A cysteine flanked by two acidic residues sat in a loop at the binding site of the target, a DUF3768 domain-containing protein from Alphaproteobacteria. The binder was a nanobody. All structures and outcomes here were computed, and none was measured.

Target: MSPRLTIAELNDNFRKAFAPGTVVATRGVMALPEKVRERIVRKVRSFDDFTPDNDPHGEHDFGMIRDPDAGNIFWKIDYYDLDCEMGSPDPSDAAVTRRVLTIMLASEY

Starting nanobody: DVQLVESGGGLVQPGGSLRLSCAASGRSISTISMGWFRQAPGKEREFIGAIYRSDDRIYYALSEKGRFTISRDNSKNTLYLQMNSLRPEDTAVYYCAAGGRRPLPQTNQADYWGQGTLVTVSS

A model of the two together, with the target as the first chain:
């Protein structure tokens, strides 16, 4: 096993690879033209604009992307226990955490 | 307890459309999360999409490429899956699932499952 990663590193790895974990999108994102949706997905994978104002806890678990065709897009990572019944007992421990990344239009938030 | 009964499966030609229904009983579907999964022969069960009770919004697996639409009718206590532009690779048993506290993207998150309805897409 590699050295223990921080929450931000686990979130960055998941966001970039879409694994391990589950990625979902809202109806509005799925209704976009395929090329626009693909562009948004690329922007989510490459997102690195974390600042103290938009990421005050340093977890890299939320961001906003602007798209000329789709407008503002939010993405968010949530942490659950392995049964997805409650929040994770320790988000820094991948062995007890299931991550879900959600991509949504800002208007759907 | 919630009971779920899927219907609407069958044989359909490539490019066709099919609407699946999941009739729920025992509890109002407006108070629970519900979703659709499928399992193709020899494959693991795959998440399609769900409606979450917490925000009443519909979420889809990115792999579905926008051909499927989930909706519900609270007056009939029924969840629907509209499938368009069907392809042979959509052949699978389709399952309705309910329960769980947060999104239903994984099979172990559902408390209740229907029996499944077979969809075969064949030319």
């Amino acid at each position: 096993m590699s050295p223990r990663l921080t929450i931000a590193e686990l979130n960055d790895n998941f966001r970039k690879a879409f694994a391990p974990g589950t990625v979902v999108a809202t109806r509005g994102v799925m209704a976009l033209p395929e090329k626009v949706r693909e562009r948004i997905v690329r922007k989510v994978r490459s997102f690195d604009d974390f600042t103290p104002d938009n990421d005050p806890h340093g977890e890299h678990d939320f961001g906003m992307i602007r798209d000329p065709d789709a407008g503002n897009i939010f993405w968010k990572i949530d942490y659950y226990d392995l049964d997805c019944e409650m929040g994770s007992p320790d988000p820094s421990d991948a062995a007890v955490t299931r991550r879900v990344l959600t991509i949504m239009l800002a208007s759907e938030y | 307890d919630v009971q779920l009964v899927e219907s609407g499966g069958g044989l359909v030609q490539p490019g066709g459309s099919l609407r699946l229904s999941c009739a729920a009983s025992g509890r109002s579907i407006s108070t629970i999360s519900m979703g659709w999964f499928r399992q193709a022969p020899g494959k693991e069960r795959e998440f399609i999409g769900a409606i979450y009770r917490s925000d009443d919004r519909i979420y889809y697996a990115l792999s579905e490429k926008g051909r499927f639409t989930i909706s519900r009718d609270n007056s009939k206590n029924t969840l629907y899956l509209q499938m368009n532009s069907l392809r042979p690779e959509d052949t699978a048993v389709y399952y309705c699932a309910a329960g769980g506290r947060r999104p239903l993207p994984q099979t172990n998150q559902a408390d209740y499952w229907g029996q499944g309805t077979l969809v075969t897409v064949s030319s």

Numbering runs sequentially along each chain. Initially, the binder's CDR2 and adjoining framework lay along target V23 to R27, while CDR3 reached the cysteine, target C84, along with T22, Y80, E85 and R98. Each candidate was compared with the baseline, the best design up to that point.

## Candidate 1

With P105R and N108S in CDR3, predicted binding was weaker. The proline had rested on target T22, and the asparagine had grazed target L82 and R98. No reliable pose emerged, so neither change could be singled out.

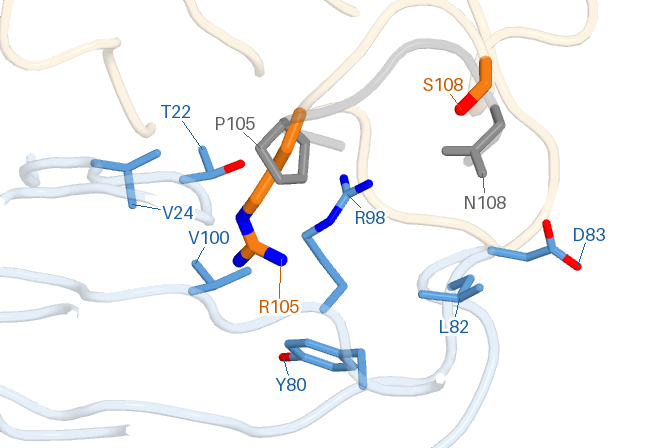
P105R and N108S near target T22, L82 and R98, with old side chains gray, new ones orange and target residues blue. Here and below, any dashes link polar atoms that lie close in one sampled model; the text follows the consensus of the predictions, so the two can differ.

## Candidate 2

Q106E and Q109L in CDR3 raised predicted affinity and entered the baseline. Glutamate replaced hydrogen bonds to target T22 and R98 with a salt bridge to R98, while position 109 moved from target C84 to that same arginine. Pairing its charge and covering its aliphatic stem may both have helped.

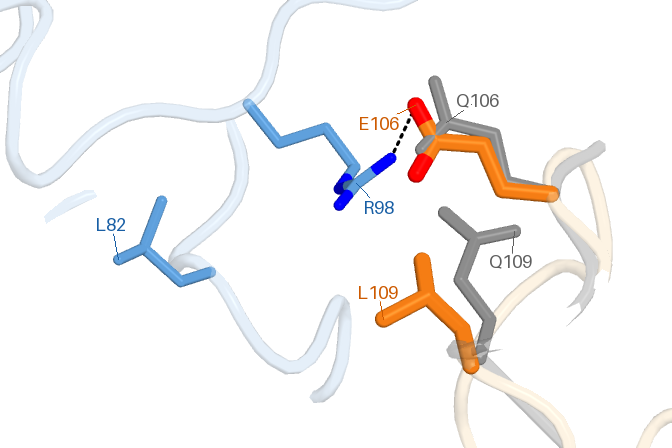
Q106E and Q109L near target L82 and R98, with the old binder laid onto the new pose.

## Candidate 3

Computed binding went down with Y59W in CDR2 and R102P in CDR3. Tryptophan kept target T26 and T102 but lost V24, and proline gave up the arginine's packing on target D83 and C84. Gains elsewhere, at target R27 and Y80, apparently did not compensate.

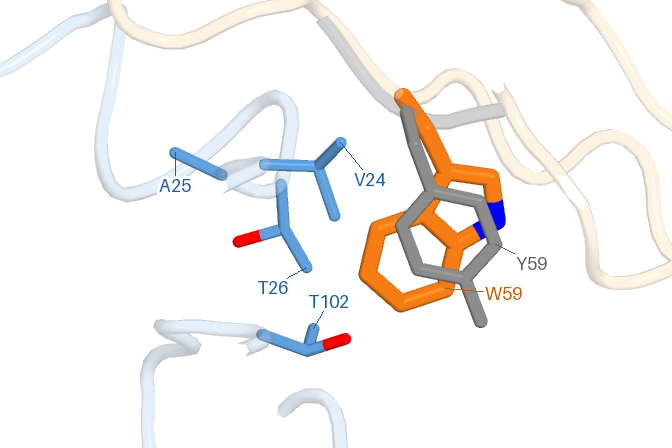
Y59W beside target V24, T26 and T102.

## Candidate 4

Y59Q alone was predicted to be damaging. The tyrosine had spanned target V24, T26 and T102, whereas glutamine reached only V24, probably a poor partner for a polar amide.

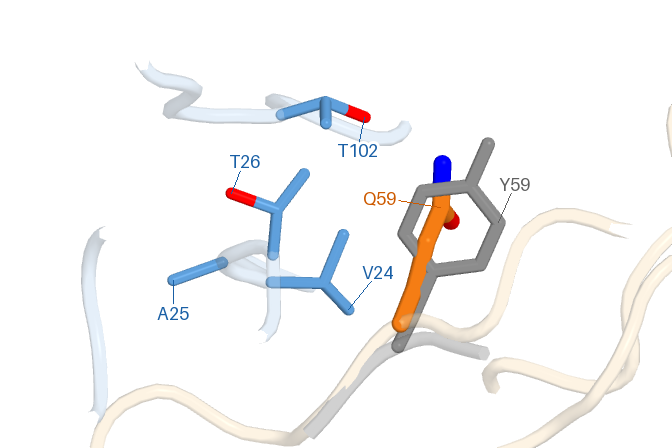
Y59Q with target V24, T26 and T102.

## Candidate 5

Predicted affinity fell with Y52H and R57Y in CDR2. Neither residue at position 52 held a steady contact. Tyrosine at 57 lay against target T26 in place of the arginine's hydrogen bond to the target E108 backbone, and binder Y59 lost target T102.

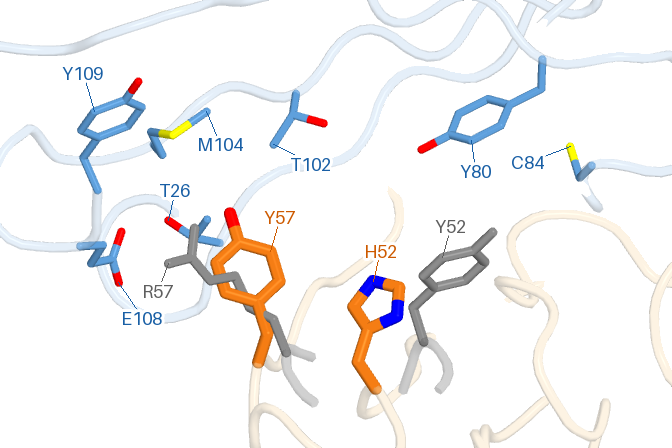
Y52H and R57Y near target T26, T102 and E108.

## Candidate 6

R102L and P103I in CDR3 made predicted binding stronger, and both were kept. Leucine lay on target Y80 and C84, where arginine had met D83 and C84. Isoleucine lost the proline's contact with target C84, but binder L104 gained target T22 and V100, and binder E106 hydrogen-bonded to T22. The loop may have found a better hydrophobic fit overall.

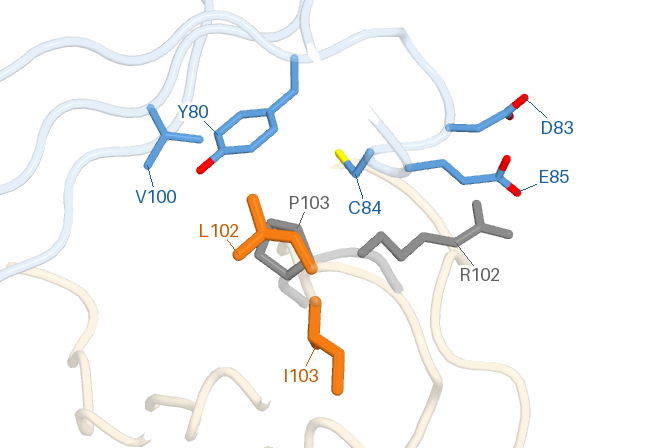
R102L and P103I near target Y80, D83 and C84.

## Candidate 7

Predicted affinity fell sharply with L104Y in CDR3. Leucine had nestled among target T22, C84, R98 and V100. The tyrosine variant could not be placed with confidence, perhaps because its ring was too large for that space.

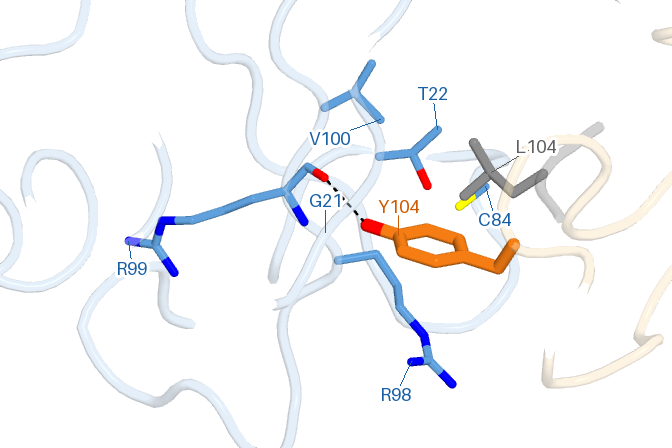
L104Y among target T22, C84, R98 and V100.

## Candidate 8

I58A in CDR2 was predicted to be highly advantageous and joined the baseline. Both side chains only brushed target A25 to R27. Nearby, binder R57 gained packing on target E108 and binder Y60 on target T26, while contact with target V41 and a hydrogen bond to T22 disappeared. A smaller residue may have let its neighbours settle, though the contacts hardly explained so large a gain.

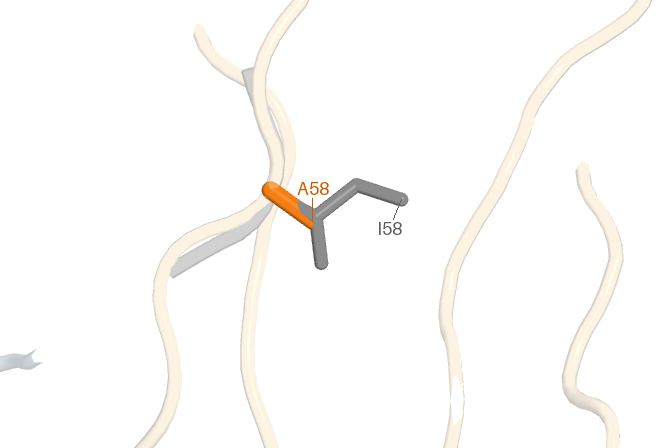
I58A, with no target residue close enough to be drawn.

## Candidate 9

R57V in CDR2 and L102V in CDR3 left computed binding about the same and were not retained. Position 57 let go of target E108, while valine at 102 formed a backbone hydrogen bond with target C84 and touched E85. A loss and a gain may have cancelled.

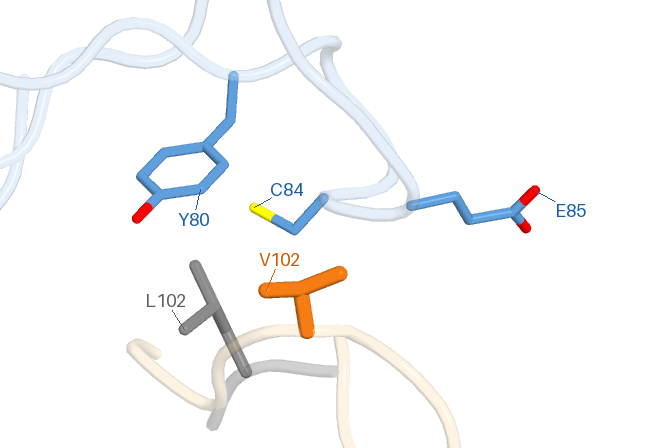
L102V near target Y80, C84 and E85, with the old binder laid onto the new pose.

## Candidate 10

With R101V and L109N in CDR3, predicted binding was much weaker. Valine kept target C84 and E85 and added Y80, but lacked the arginine's hydrogen bond to the E85 backbone. Asparagine largely surrendered the leucine's packing on target D83, C84 and R98. Either loss could have mattered.

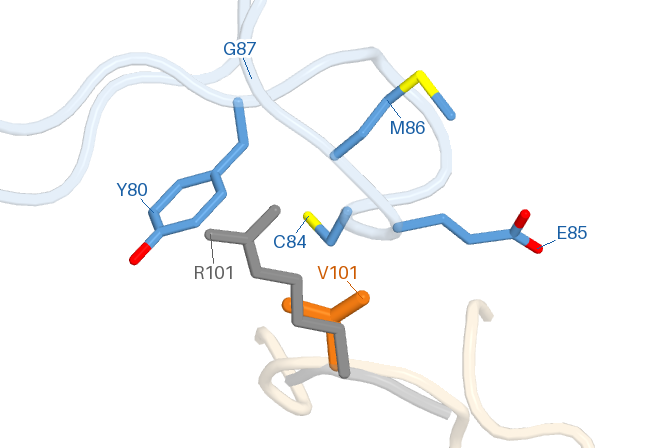
R101V beside target Y80, C84 and E85.

## Candidate 11

R101F by itself sent computed binding far down. The ring packed against target Y80 and C84 but lost both the packing and the hydrogen bond at E85. Hydrophobic contact seemed a poor substitute for arginine beside this acidic loop.

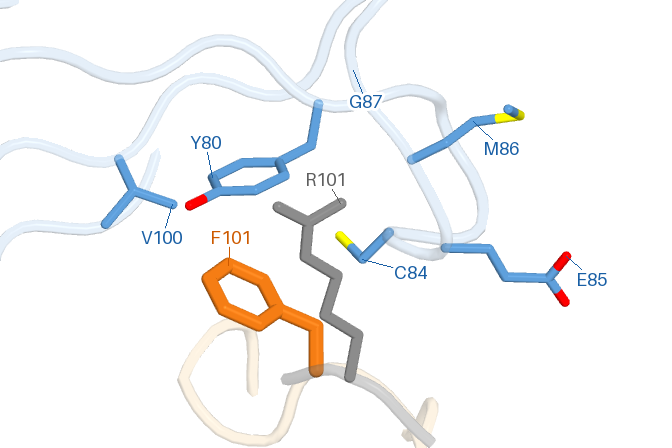
R101F with target Y80, C84 and E85.

## Candidate 12

Y59R in CDR2 lowered predicted affinity. Like glutamine, arginine retained target V24 and lost T26 and T102. Its charge was probably ill suited to lying against a valine.

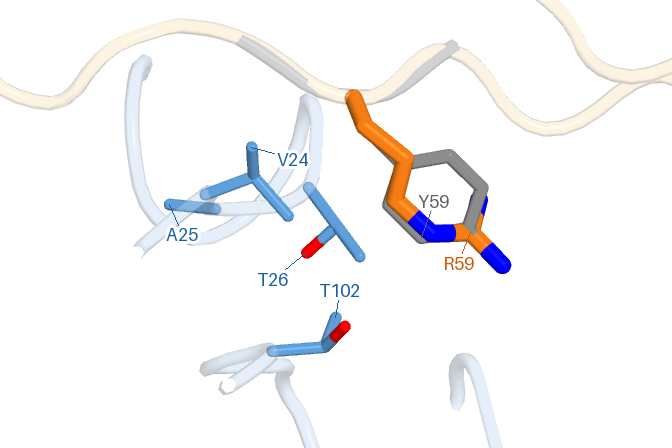
Y59R near target V24, T26 and T102.

## Candidate 13

Together, R101N and P105T in CDR3 were predicted to be damaging. The short asparagine made no lasting contact where arginine had reached target C84 and E85. Threonine stayed on target T22, as proline had, so the more visible loss was at position 101.

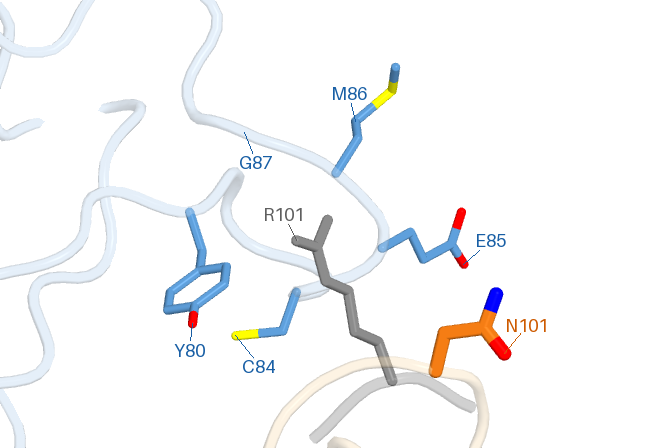
R101N near target C84 and E85.

## Candidate 14

Y59V in CDR2 was predicted to be tolerated, and the baseline stayed unchanged. Valine touched only target V24, just as glutamine and arginine had. This suggested that a nonpolar contact with V24 mattered more than reaching target T26 and T102.

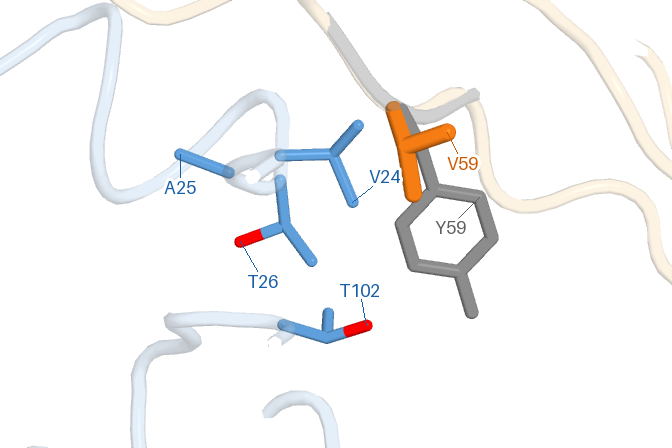
Y59V beside target V24, T26 and T102.

## Candidate 15

Computed binding went down steeply with L104N in CDR3. Asparagine left target T22 and V100 for R98, and binder E106 lost its packing on that arginine. Though close to leucine in size, the amide presumably could not replace its hydrophobic surface.

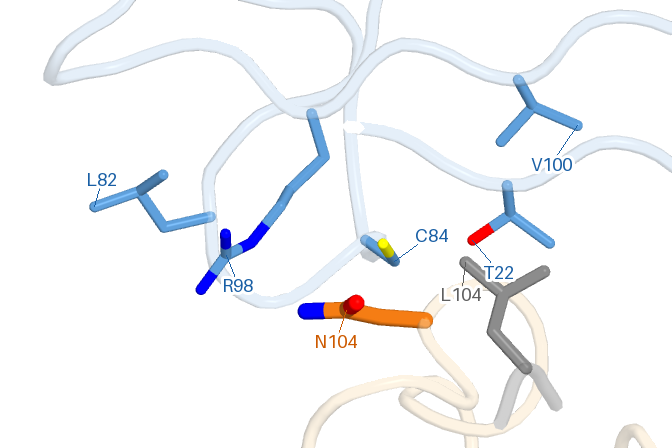
L104N among target T22, R98 and V100.

## Candidate 16

Predicted affinity rose with P105T alone, and the change was carried forward. Threonine still rested on target T22, but binder R101 shifted from target E85 to D83, making a salt bridge and a hydrogen bond to its backbone. Binder L102 gained a backbone hydrogen bond with target C84. Removing the proline may have freed CDR3 to adjust, and the result pointed to R101N as the liability in candidate 13.

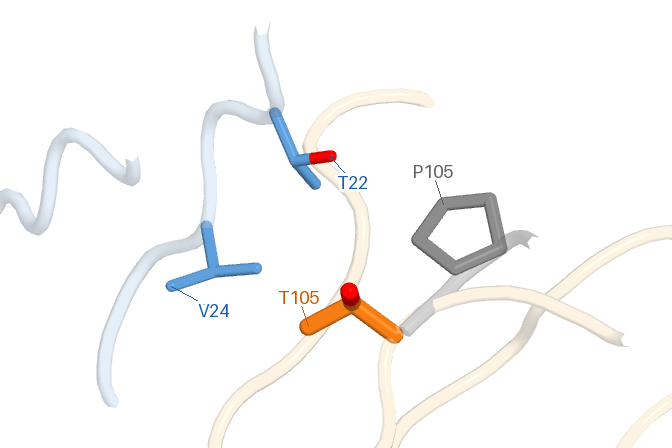
P105T beside target T22 and V24.

## Candidate 17

R57H in CDR2 with I103Y in CDR3 made predicted binding far weaker. Histidine lost target T26 and the hydrogen bond to E108, which it now only skimmed. Tyrosine kept target Y80 and C84 and added V100, while binder T69 lost its packing on target R27. The losses suggested position 57, but the changes were not separated.

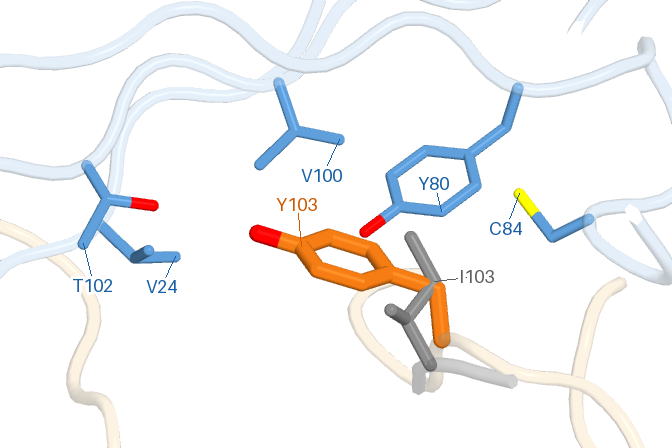
I103Y near target Y80, C84 and V100.

## Candidate 18

Predicted affinity held about level with T31L in CDR1, which was not kept. Neither side chain engaged the target consistently.

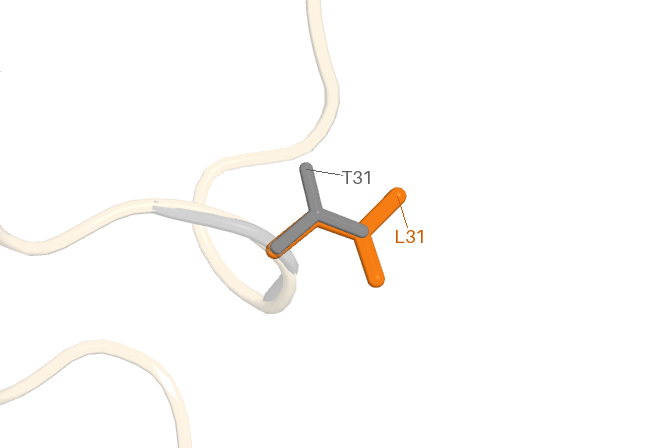
T31L, with no target residue near enough to be drawn.

## Candidate 19

Y52R in CDR2 and R101E in CDR3 brought computed binding down. Position 52 lost its faint contact with target V24 and V100. Glutamate forfeited the arginine's salt bridges to target D83 and E85 and was probably repelled by them. Binder R57 and Y59 also lost some packing.

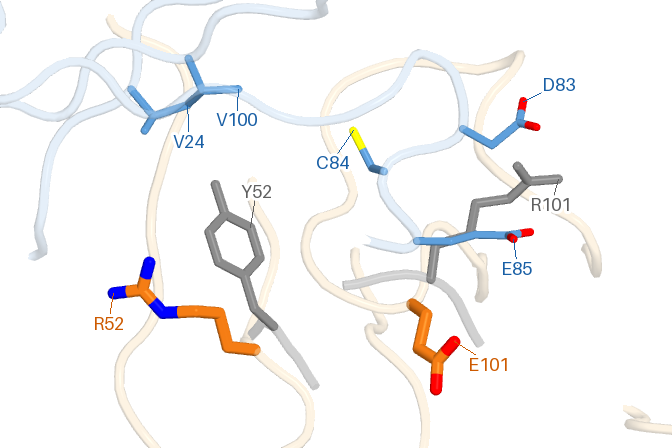
Y52R and R101E near target V24, D83 and E85.

## The final design

Candidate 16 was the best overall, with far stronger predicted binding than the start. It carried I58A, R102L, P103I, P105T, Q106E and Q109L.

Final nanobody: DVQLVESGGGLVQPGGSLRLSCAASGRSISTISMGWFRQAPGKEREFIGAIYRSDDRAYYALSEKGRFTISRDNSKNTLYLQMNSLRPEDTAVYYCAAGGRLILTETNLADYWGQGTLVTVSS

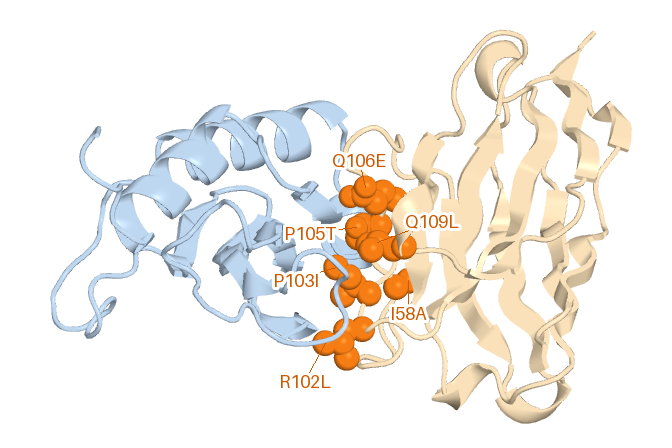
The final complex, with the target pale blue, the binder pale orange and side chains that differ from the start as orange spheres.

## What the predictions favored

Around target C84, the predictions favored hydrophobic packing bordered by complementary charges. Binder L102, I103 and L109 covered the cysteine, R101 paired with target D83 and E85, and binder E106 paired with target R98. The residues at 102, 103, 106 and 109 arrived in pairs, so their individual worth remained uncertain. Single changes supported arginine at 101, leucine at 104 and threonine at 105, although L104 was not among the final design's main contacts.

Along target V23 to R27, they favored a small residue at binder position 58 and tyrosine or valine at 59. Framework Y60, L62 and T69 also carried this part of the interface but were never varied. Binder R57 held target E108, though valine there was tolerated alongside L102V.

The choices predicted to be worth avoiding were uncharged or acidic replacements for binder R101, a bulky ring or polar amide at 104, and glutamine or arginine at 59.